# A minibinder against the DUF5640 domain-containing protein of Blautia obeum

Target sequence: MKKTKVLAVICAISMFVGGCQSDPKKQIIGTWEFDEGFTITFMDDGTFLDDDGRIITGVYSFADDKICLTSQMVSGIRSTNTAMYTYEINGDELTLEDDDQEMVGTKE

Starting binder, a 79-residue minibinder: NRRIKRGIVEFKVRVRPIRKDGKNVIRGEIGRSIWSQILEIDVDEVTEEQIEDFRDYAIETAREIAERNGWEYRIRELN

Computed backbone of the complex, before any changes:
């Protein structure tokens, strides 16, 4: 790191974190109700629960502006699902987007 | 689920036999965008009929996903 002052700006930004841009890893925690009527709950242990009338659980992680959700199910056939979305959190609104769809949820 | 539809969704489907942990496995891969689903079943012996049956299953899985979301779609089978 070049200057402690850049880190001090970052640290001052961190001291401004009360007003600083939120950490998406903390902002995303909770239950989001999507306009389509399903919910996704993100837990602080890195797991999620997707309730679309069927309960699907898995793990999530962040990479830049993307969130990756991975779940596994076994019912005679092993199934591993991986979804990666571009995400945006604006207050109580979460947007998840890929090439095929955009989903908007509101925090409960 | 399905707030914005972006034209025709293309599902890429590949079904192939593999060896995994000393077992014969038939693996189906279904992909759209950067979403994927990997389906696997252990088999005692790999036959063409099993591969074709699993391919039909993988294609049906993709179809069900598209229909549940109201997507217009097409299937692209890969080798």
């Amino acid at each position: 790191m070049k200057k402690t002052k850049v880190l001090a700006v970052i640290c001052a930004i961190s001291m401004f974190v009360g007003g600083c841009q939120s950490d998406p890893k903390k902002q995303i925690i909770g239950t989001w109700e999507f306009d389509e009527g399903f919910t996704i709950t993100f837990m602080d242990d890195g797991t999620f629960l997707d309730d679309d009338g069927r309960i699907i659980t898995g793990v999530y992680s962040f990479a830049d502006d993307k969130i990756c959700l991975t779940s596994q199910m076994v019912s005679g056939i092993r199934s591993t699902n991986t979804a990666m979305y571009t995400y945006e959190i604006n207050g109580d609104e979460l947007t998840l987007e890929d090439d095929d769809q955009e989903m908007v949820g509101t925090k409960e | 689920n399905r707030r914005i539809k972006r034209g025709i969704v293309e599902f890429k489907v590949r079904v192939r036999p593999i060896r995994k942990d000393g077992k014969n496995v038939i693996r189906g891969e279904i992909g759209r965008s950067i979403w994927s689903q990997i389906l696997e079943i252990d088999v005692d012996e790999v036959t063409e009929e099993q591969i074709e049956d699993f391919r039909d299953y993988a294609i049906e899985t993709a179809r069900e996903i598209a229909e549940r979301n109201g997507w217009e779609y097409r299937i692209r089978e890969l080798n």

The binder's fourth strand paired with target residues Arg78 to Thr82. Beside this pairing, binder Ile41, Phe54 and Tyr57 packed against target Ile77, while binder Arg32 and Ser33 engaged the target's acidic loop region, Asp98 to Asp100. All structures and binding changes were computed, not measured. Each variant was built on, and compared with, the incumbent, meaning the best design at that point. Edits always refer to the binder.

## The paired strand and its surroundings

In Asn1→Trp/Ser36→Leu, the original Asn1 grazed target Glu36, Asp52 and Met103, and Ser36 paired its backbone with target Thr82. Predicted binding was greatly diminished. The binder shifted, leaving Trp1 without a stable contact and Leu36 against target Ile56. Loss of the Thr82 pairing may explain the decline.

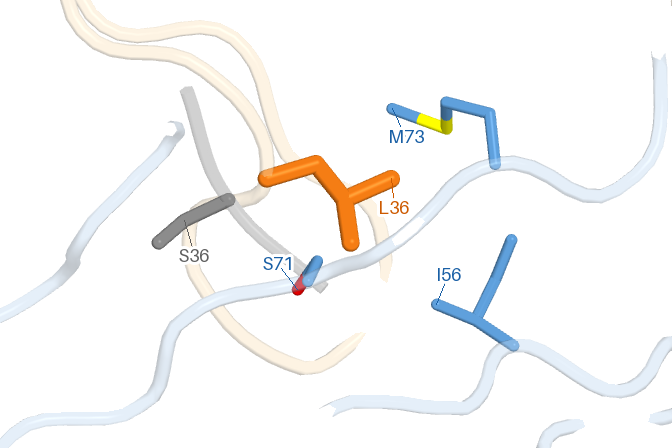
Ser36→Leu near target Ile56, Ser71 and Met73, superposed on the variant's pose, with the old side chain gray, the new one orange and target residues blue. Dashes in these pictures mark polar contacts in a single prediction; some don't hold up in repeat predictions, and the text doesn't count them.

Ile4→Arg/Ser33→Val replaced an isoleucine that brushed target Asp100 and a serine hydrogen-bonded to target Asp99. The pair severely impaired modelled binding, and no reliable pose emerged. Valine lacks serine's hydroxyl, but either edit could have been responsible.

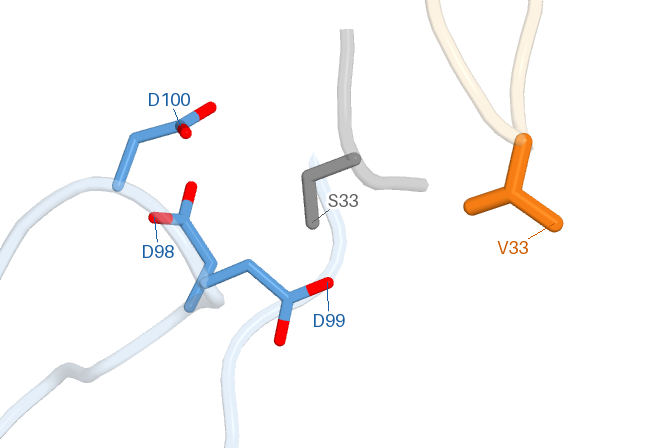
Ser33→Val, overlaid on the incumbent's pose beside target Asp98, Asp99 and Asp100.

Arg6→Leu/Ser36→Ala changed a loop residue marginally touching target Asp99 and Asp100, along with the serine paired to Thr82. It was predicted to be strongly affinity-reducing. The binder docked differently, with Leu6 making no consistent contact and Ala36 resting on target Ile56. A nonpolar residue at 36 may have favored this other placement.

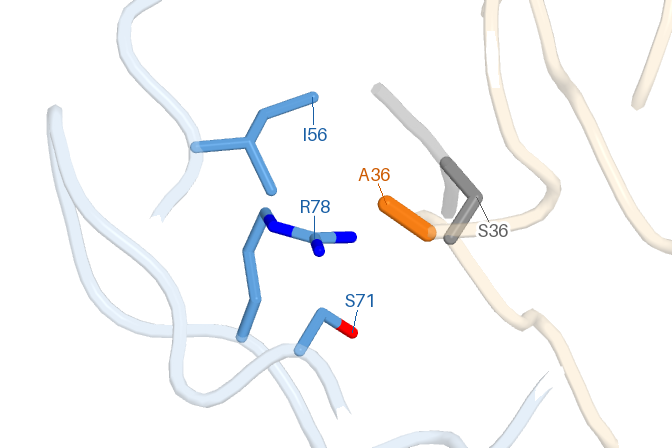
Ser36→Ala near target Ile56, Ser71 and Arg78, superposed on the variant's pose.

In Arg3→Lys/Gln37→Ile, Arg3 had skimmed target Glu36, Glu102 and Val104, while Gln37 hydrogen-bonded to target Ser79 and packed on Asn81. Much looser binding was predicted, with no dependable pose. Isoleucine probably suited those polar neighbors poorly, although its effect was not isolated.

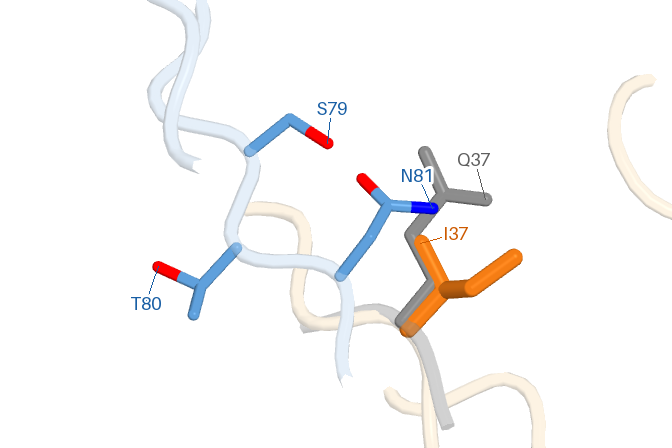
Gln37→Ile, overlaid on the incumbent's pose beside target Ser79, Thr80 and Asn81.

Ser33→Pro altered only the serine that bonded to and packed against target Asp99. Computed binding fell sharply, and the placement became uncertain. Proline has neither a hydroxyl nor a backbone NH to donate, and it may also have strained the loop.

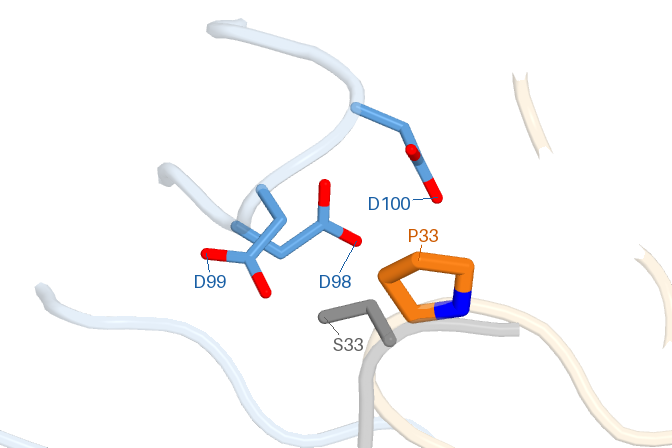
Ser33→Pro, overlaid on the incumbent's pose beside target Asp98, Asp99 and Asp100.

Arg6→Leu/Gln37→Asn revisited the arginine near the acidic loop and the glutamine bonded to target Ser79. These edits improved predicted binding, and the variant became the incumbent. Leu6 still only grazed the loop, whereas Asn37 hydrogen-bonded to target Asn81. The shorter amide may have fitted well there, but the credit could not be divided.

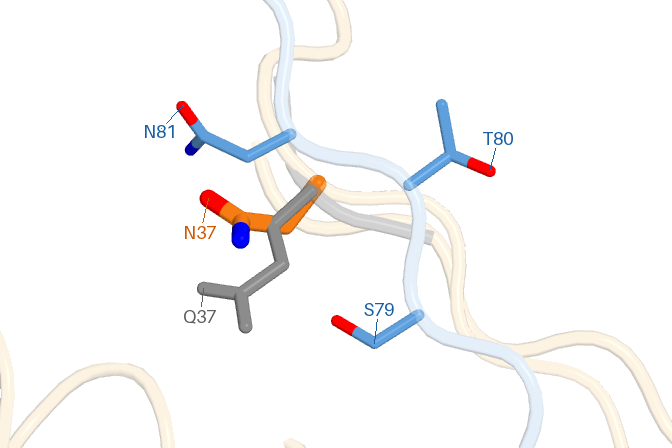
Gln37→Asn beside target Ser79, Thr80 and Asn81.

## The acidic loop and the ends of the strand pair

Ser33→Pro was repeated in this background, where Ser33 simply packed on target Asp99. The model classed it as affinity-reducing. Pro33 kept that packing, so the contacts offered no explanation, though restricted loop geometry would fit both proline results.

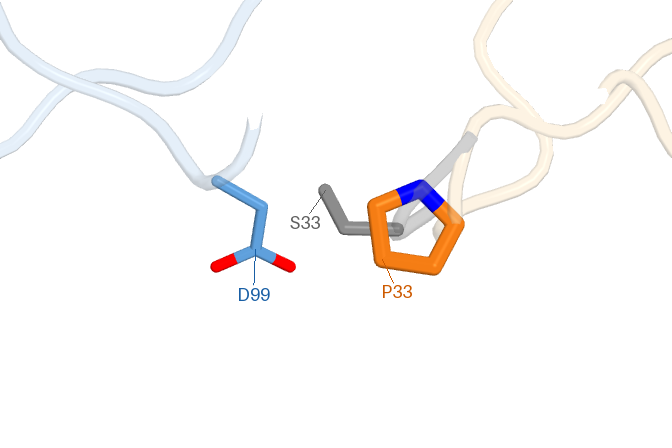
Ser33→Pro beside target Asp99.

Val25→Pro changed a third-strand residue in only faint contact with target Arg78. Far looser binding was expected, and no credible pose was found. Proline interrupts the hydrogen bonding of a strand, so the damage probably lay in the binder's own sheet.

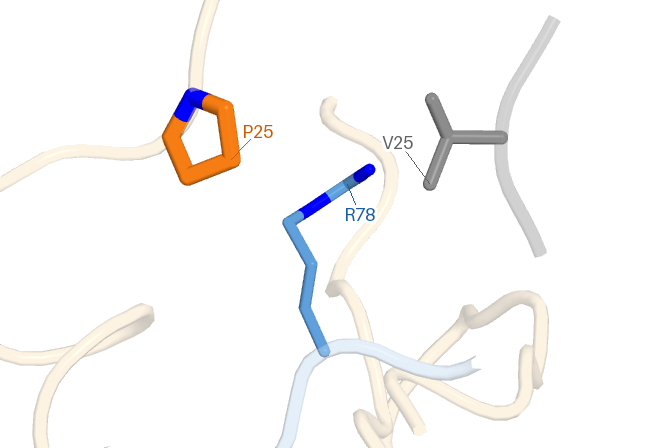
Val25→Pro, overlaid on the incumbent's pose near target Arg78.

Leu6→Pro/Ile34→Gly replaced the leucine at the fringe of the acidic loop and an isoleucine then packed on target Thr82. Predicted binding was enhanced, and both edits were carried forward. Pro6 had no lasting target contact, but Gly34 paired its backbone with target Met84. Binder Arg2 also gained a salt bridge to target Glu36, and Asn37 a hydrogen bond to the backbone of target Thr80. Glycine's flexibility plausibly extended the strand pairing, although Pro6 may have contributed.

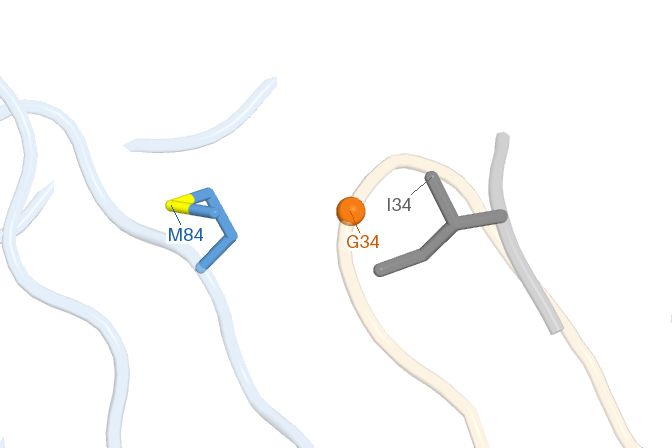
Ile34→Gly beside target Met84, superposed on the variant's pose.

Trp71→Ser removed a large ring that packed on target Gln101. It impaired modelled binding. Ser71 made no persistent contact, and binder Ser33, Asn37 and Leu39 each lost an interaction. Binder Arg3 gained backbone pairing and a salt bridge with target Glu102, but these apparently did not make up for the losses.

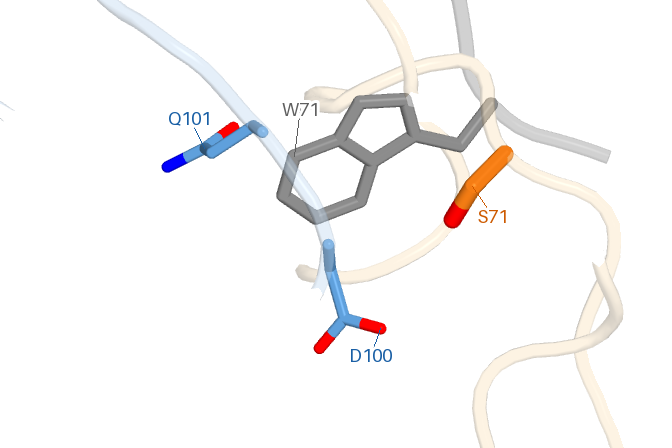
Trp71→Ser beside target Asp100 and Gln101.

Arg32→Asn replaced an arginine that formed salt bridges with target Asp98 and Asp100. It was computed to be strongly affinity-reducing. Asn32 managed only a hydrogen bond to Asp100, and polar contacts from binder Arg2, Ser33 and Asn37 disappeared. The paired carboxylates likely needed a long, positively charged partner.

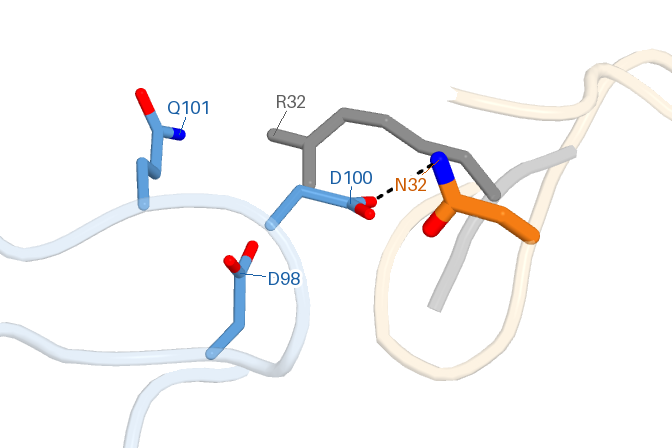
Arg32→Asn beside target Asp98, Asp100 and Gln101.

In Ser36→Tyr/Arg68→Phe, Ser36 had made backbone hydrogen bonds with target Asn81 and Thr82, while helical Arg68 had no regular target contact. Looser binding was predicted. Tyr36 kept the Thr82 pairing but not the Asn81 bond, and Phe68 stayed clear of the target. Binder Arg32 and Ser33 also lost some contact with the acidic loop. Tyrosine may have disturbed the alignment, though neither edit was tested alone.

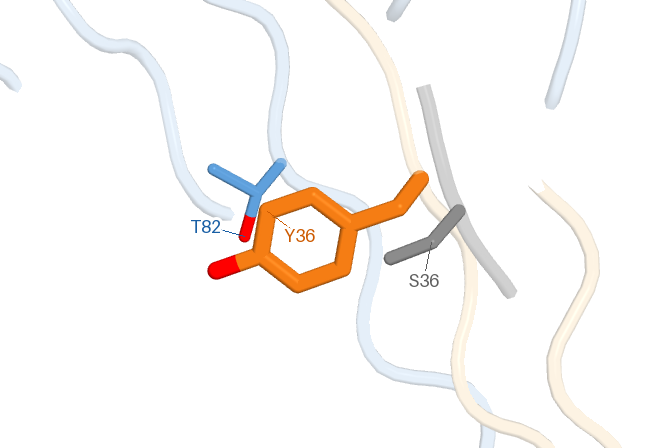
Ser36→Tyr beside target Thr82.

Trp71→Phe put a smaller ring in place of the one against target Gln101. Computed binding was enhanced, making this the incumbent. Phe71 packed on both Asp100 and Gln101. Binder Asn1 gained backbone pairing with target Phe34 and Val104, and Arg2 exchanged its salt bridge for a hydrogen bond to Gln101, while Arg32 and Ser33 each gave up a contact. Unlike serine, phenylalanine preserved packing, and its compactness may have let the binder's first strand settle against the target.

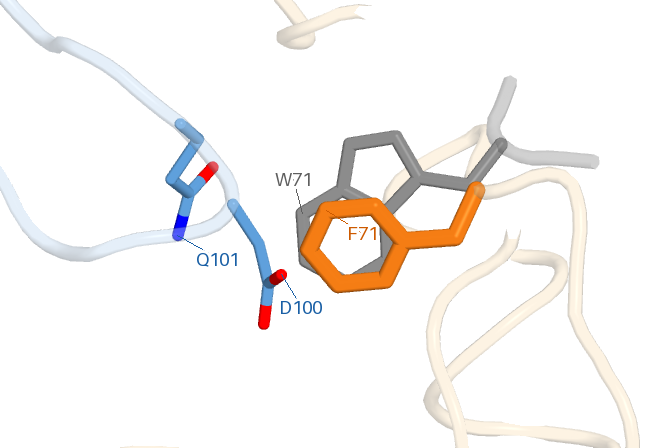
Trp71→Phe beside target Asp100 and Gln101.

## The binder's sheet and N-terminal segment

Arg14→Thr/Gly31→Ser changed two strand positions that had no sustained contact with the target. The pair had essentially no effect on predicted binding and was not kept. Both new residues likewise stayed out of the interface, which probably explains the tolerance.

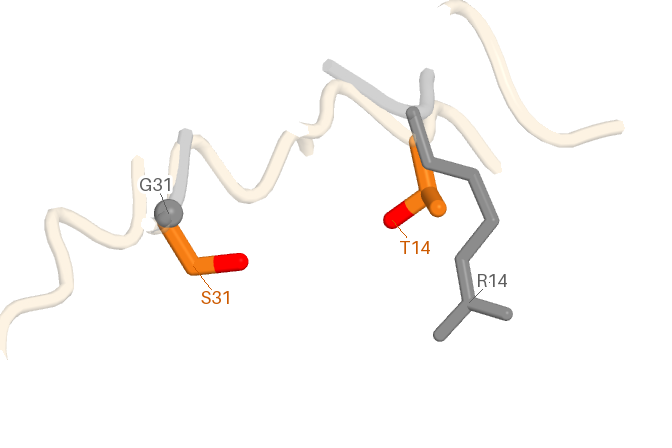
Arg14→Thr/Gly31→Ser, with no target residue close enough to be drawn.

Val9→Tyr enlarged a residue packed on target Asp100. The prediction was a large loss of affinity. Tyr9 kept the packing and added a hydrogen bond to the Asp100 backbone, but binder Asn1 lost its bonds to target Phe34, Asp35 and Val104. The bulky ring may have displaced the first strand.

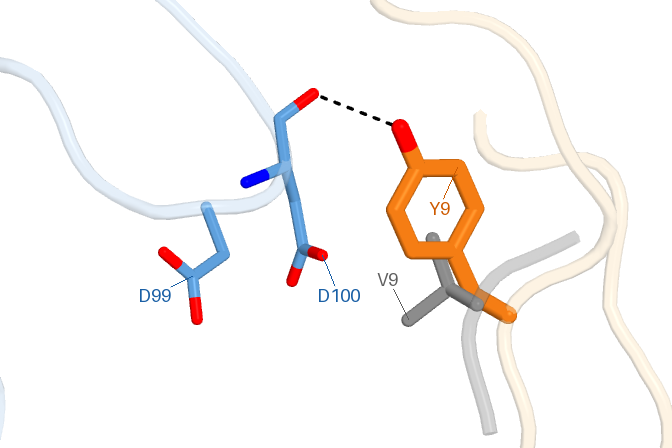
Val9→Tyr beside target Asp99 and Asp100.

Lys5→Ala/Glu40→Gln removed two charges. Lys5 lay along target Glu97 to Gln101, forming a salt bridge with Glu97 and hydrogen bonds to the backbone of Asp98 and Asp100. Glu40 formed a salt bridge with target Arg78. Much looser binding was predicted. Ala5 lost hold of the target, Gln40 kept only backbone pairing and packing with Arg78, and binder Asn1 again lost its bonds. Either missing salt bridge could have mattered.

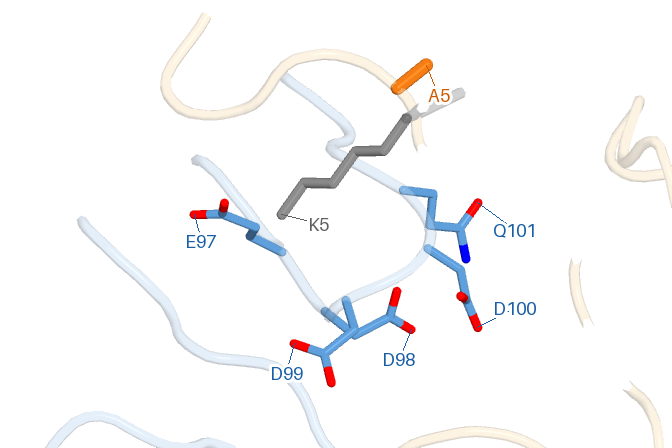
Lys5→Ala beside target Glu97, Asp98, Asp99, Asp100 and Gln101.

Asn37→Gln restored the starting residue at a position now hydrogen-bonded to target Ser79. Predicted binding was preserved, and the incumbent stayed. Gln37 made the same bond, and binder Leu39 regained packing on target Ile77. Either amide appeared adequate in this background.

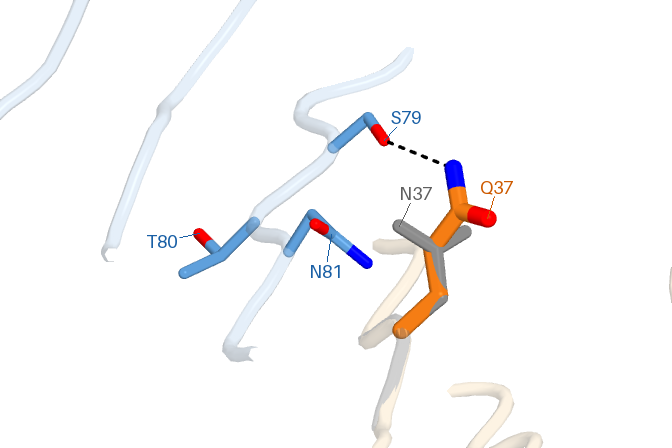
Asn37→Gln beside target Ser79, Thr80 and Asn81.

## What the target wants from a binder

The best design carried Arg6→Pro/Ile34→Gly/Gln37→Asn/Trp71→Phe. It had a confidently modelled interface and was predicted to bind far better than the start.

Final sequence: NRRIKPGIVEFKVRVRPIRKDGKNVIRGEIGRSGWSNILEIDVDEVTEEQIEDFRDYAIETAREIAERNGFEYRIRELN

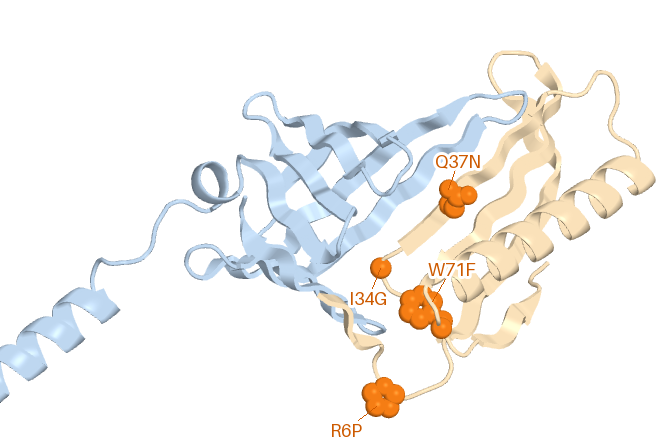
The final complex, with the target pale blue, the binder pale orange and side chains that differ from the start as orange spheres.

The predictions favored backbone pairing in two places: binder residues 34, 36, 38 and 40 with target Met84, Thr82, Thr80 and Arg78, and binder residues 1 and 3 with target Phe34, Val104 and Glu102. Along the longer pairing, the preferred designs had glycine at 34, serine at 36 and an amide side chain at 37.

At the acidic loop, the predictions favored arginine at 32, serine at 33, a compact residue at 9 and an aromatic ring at 71, with phenylalanine ahead of tryptophan. Binder Lys5 and Glu40, opposite target Glu97 and Arg78, supplied complementary charges, although they were only tested together. Binder Asp42 also bridged to Arg78, and Ile41, Phe54 and Tyr57 covered target Ile77, but these were never varied.

The predictions argued against neutralizing salt bridges, placing proline at 25 or 33, adding tyrosine's bulk at 9 and giving up the ring at 71.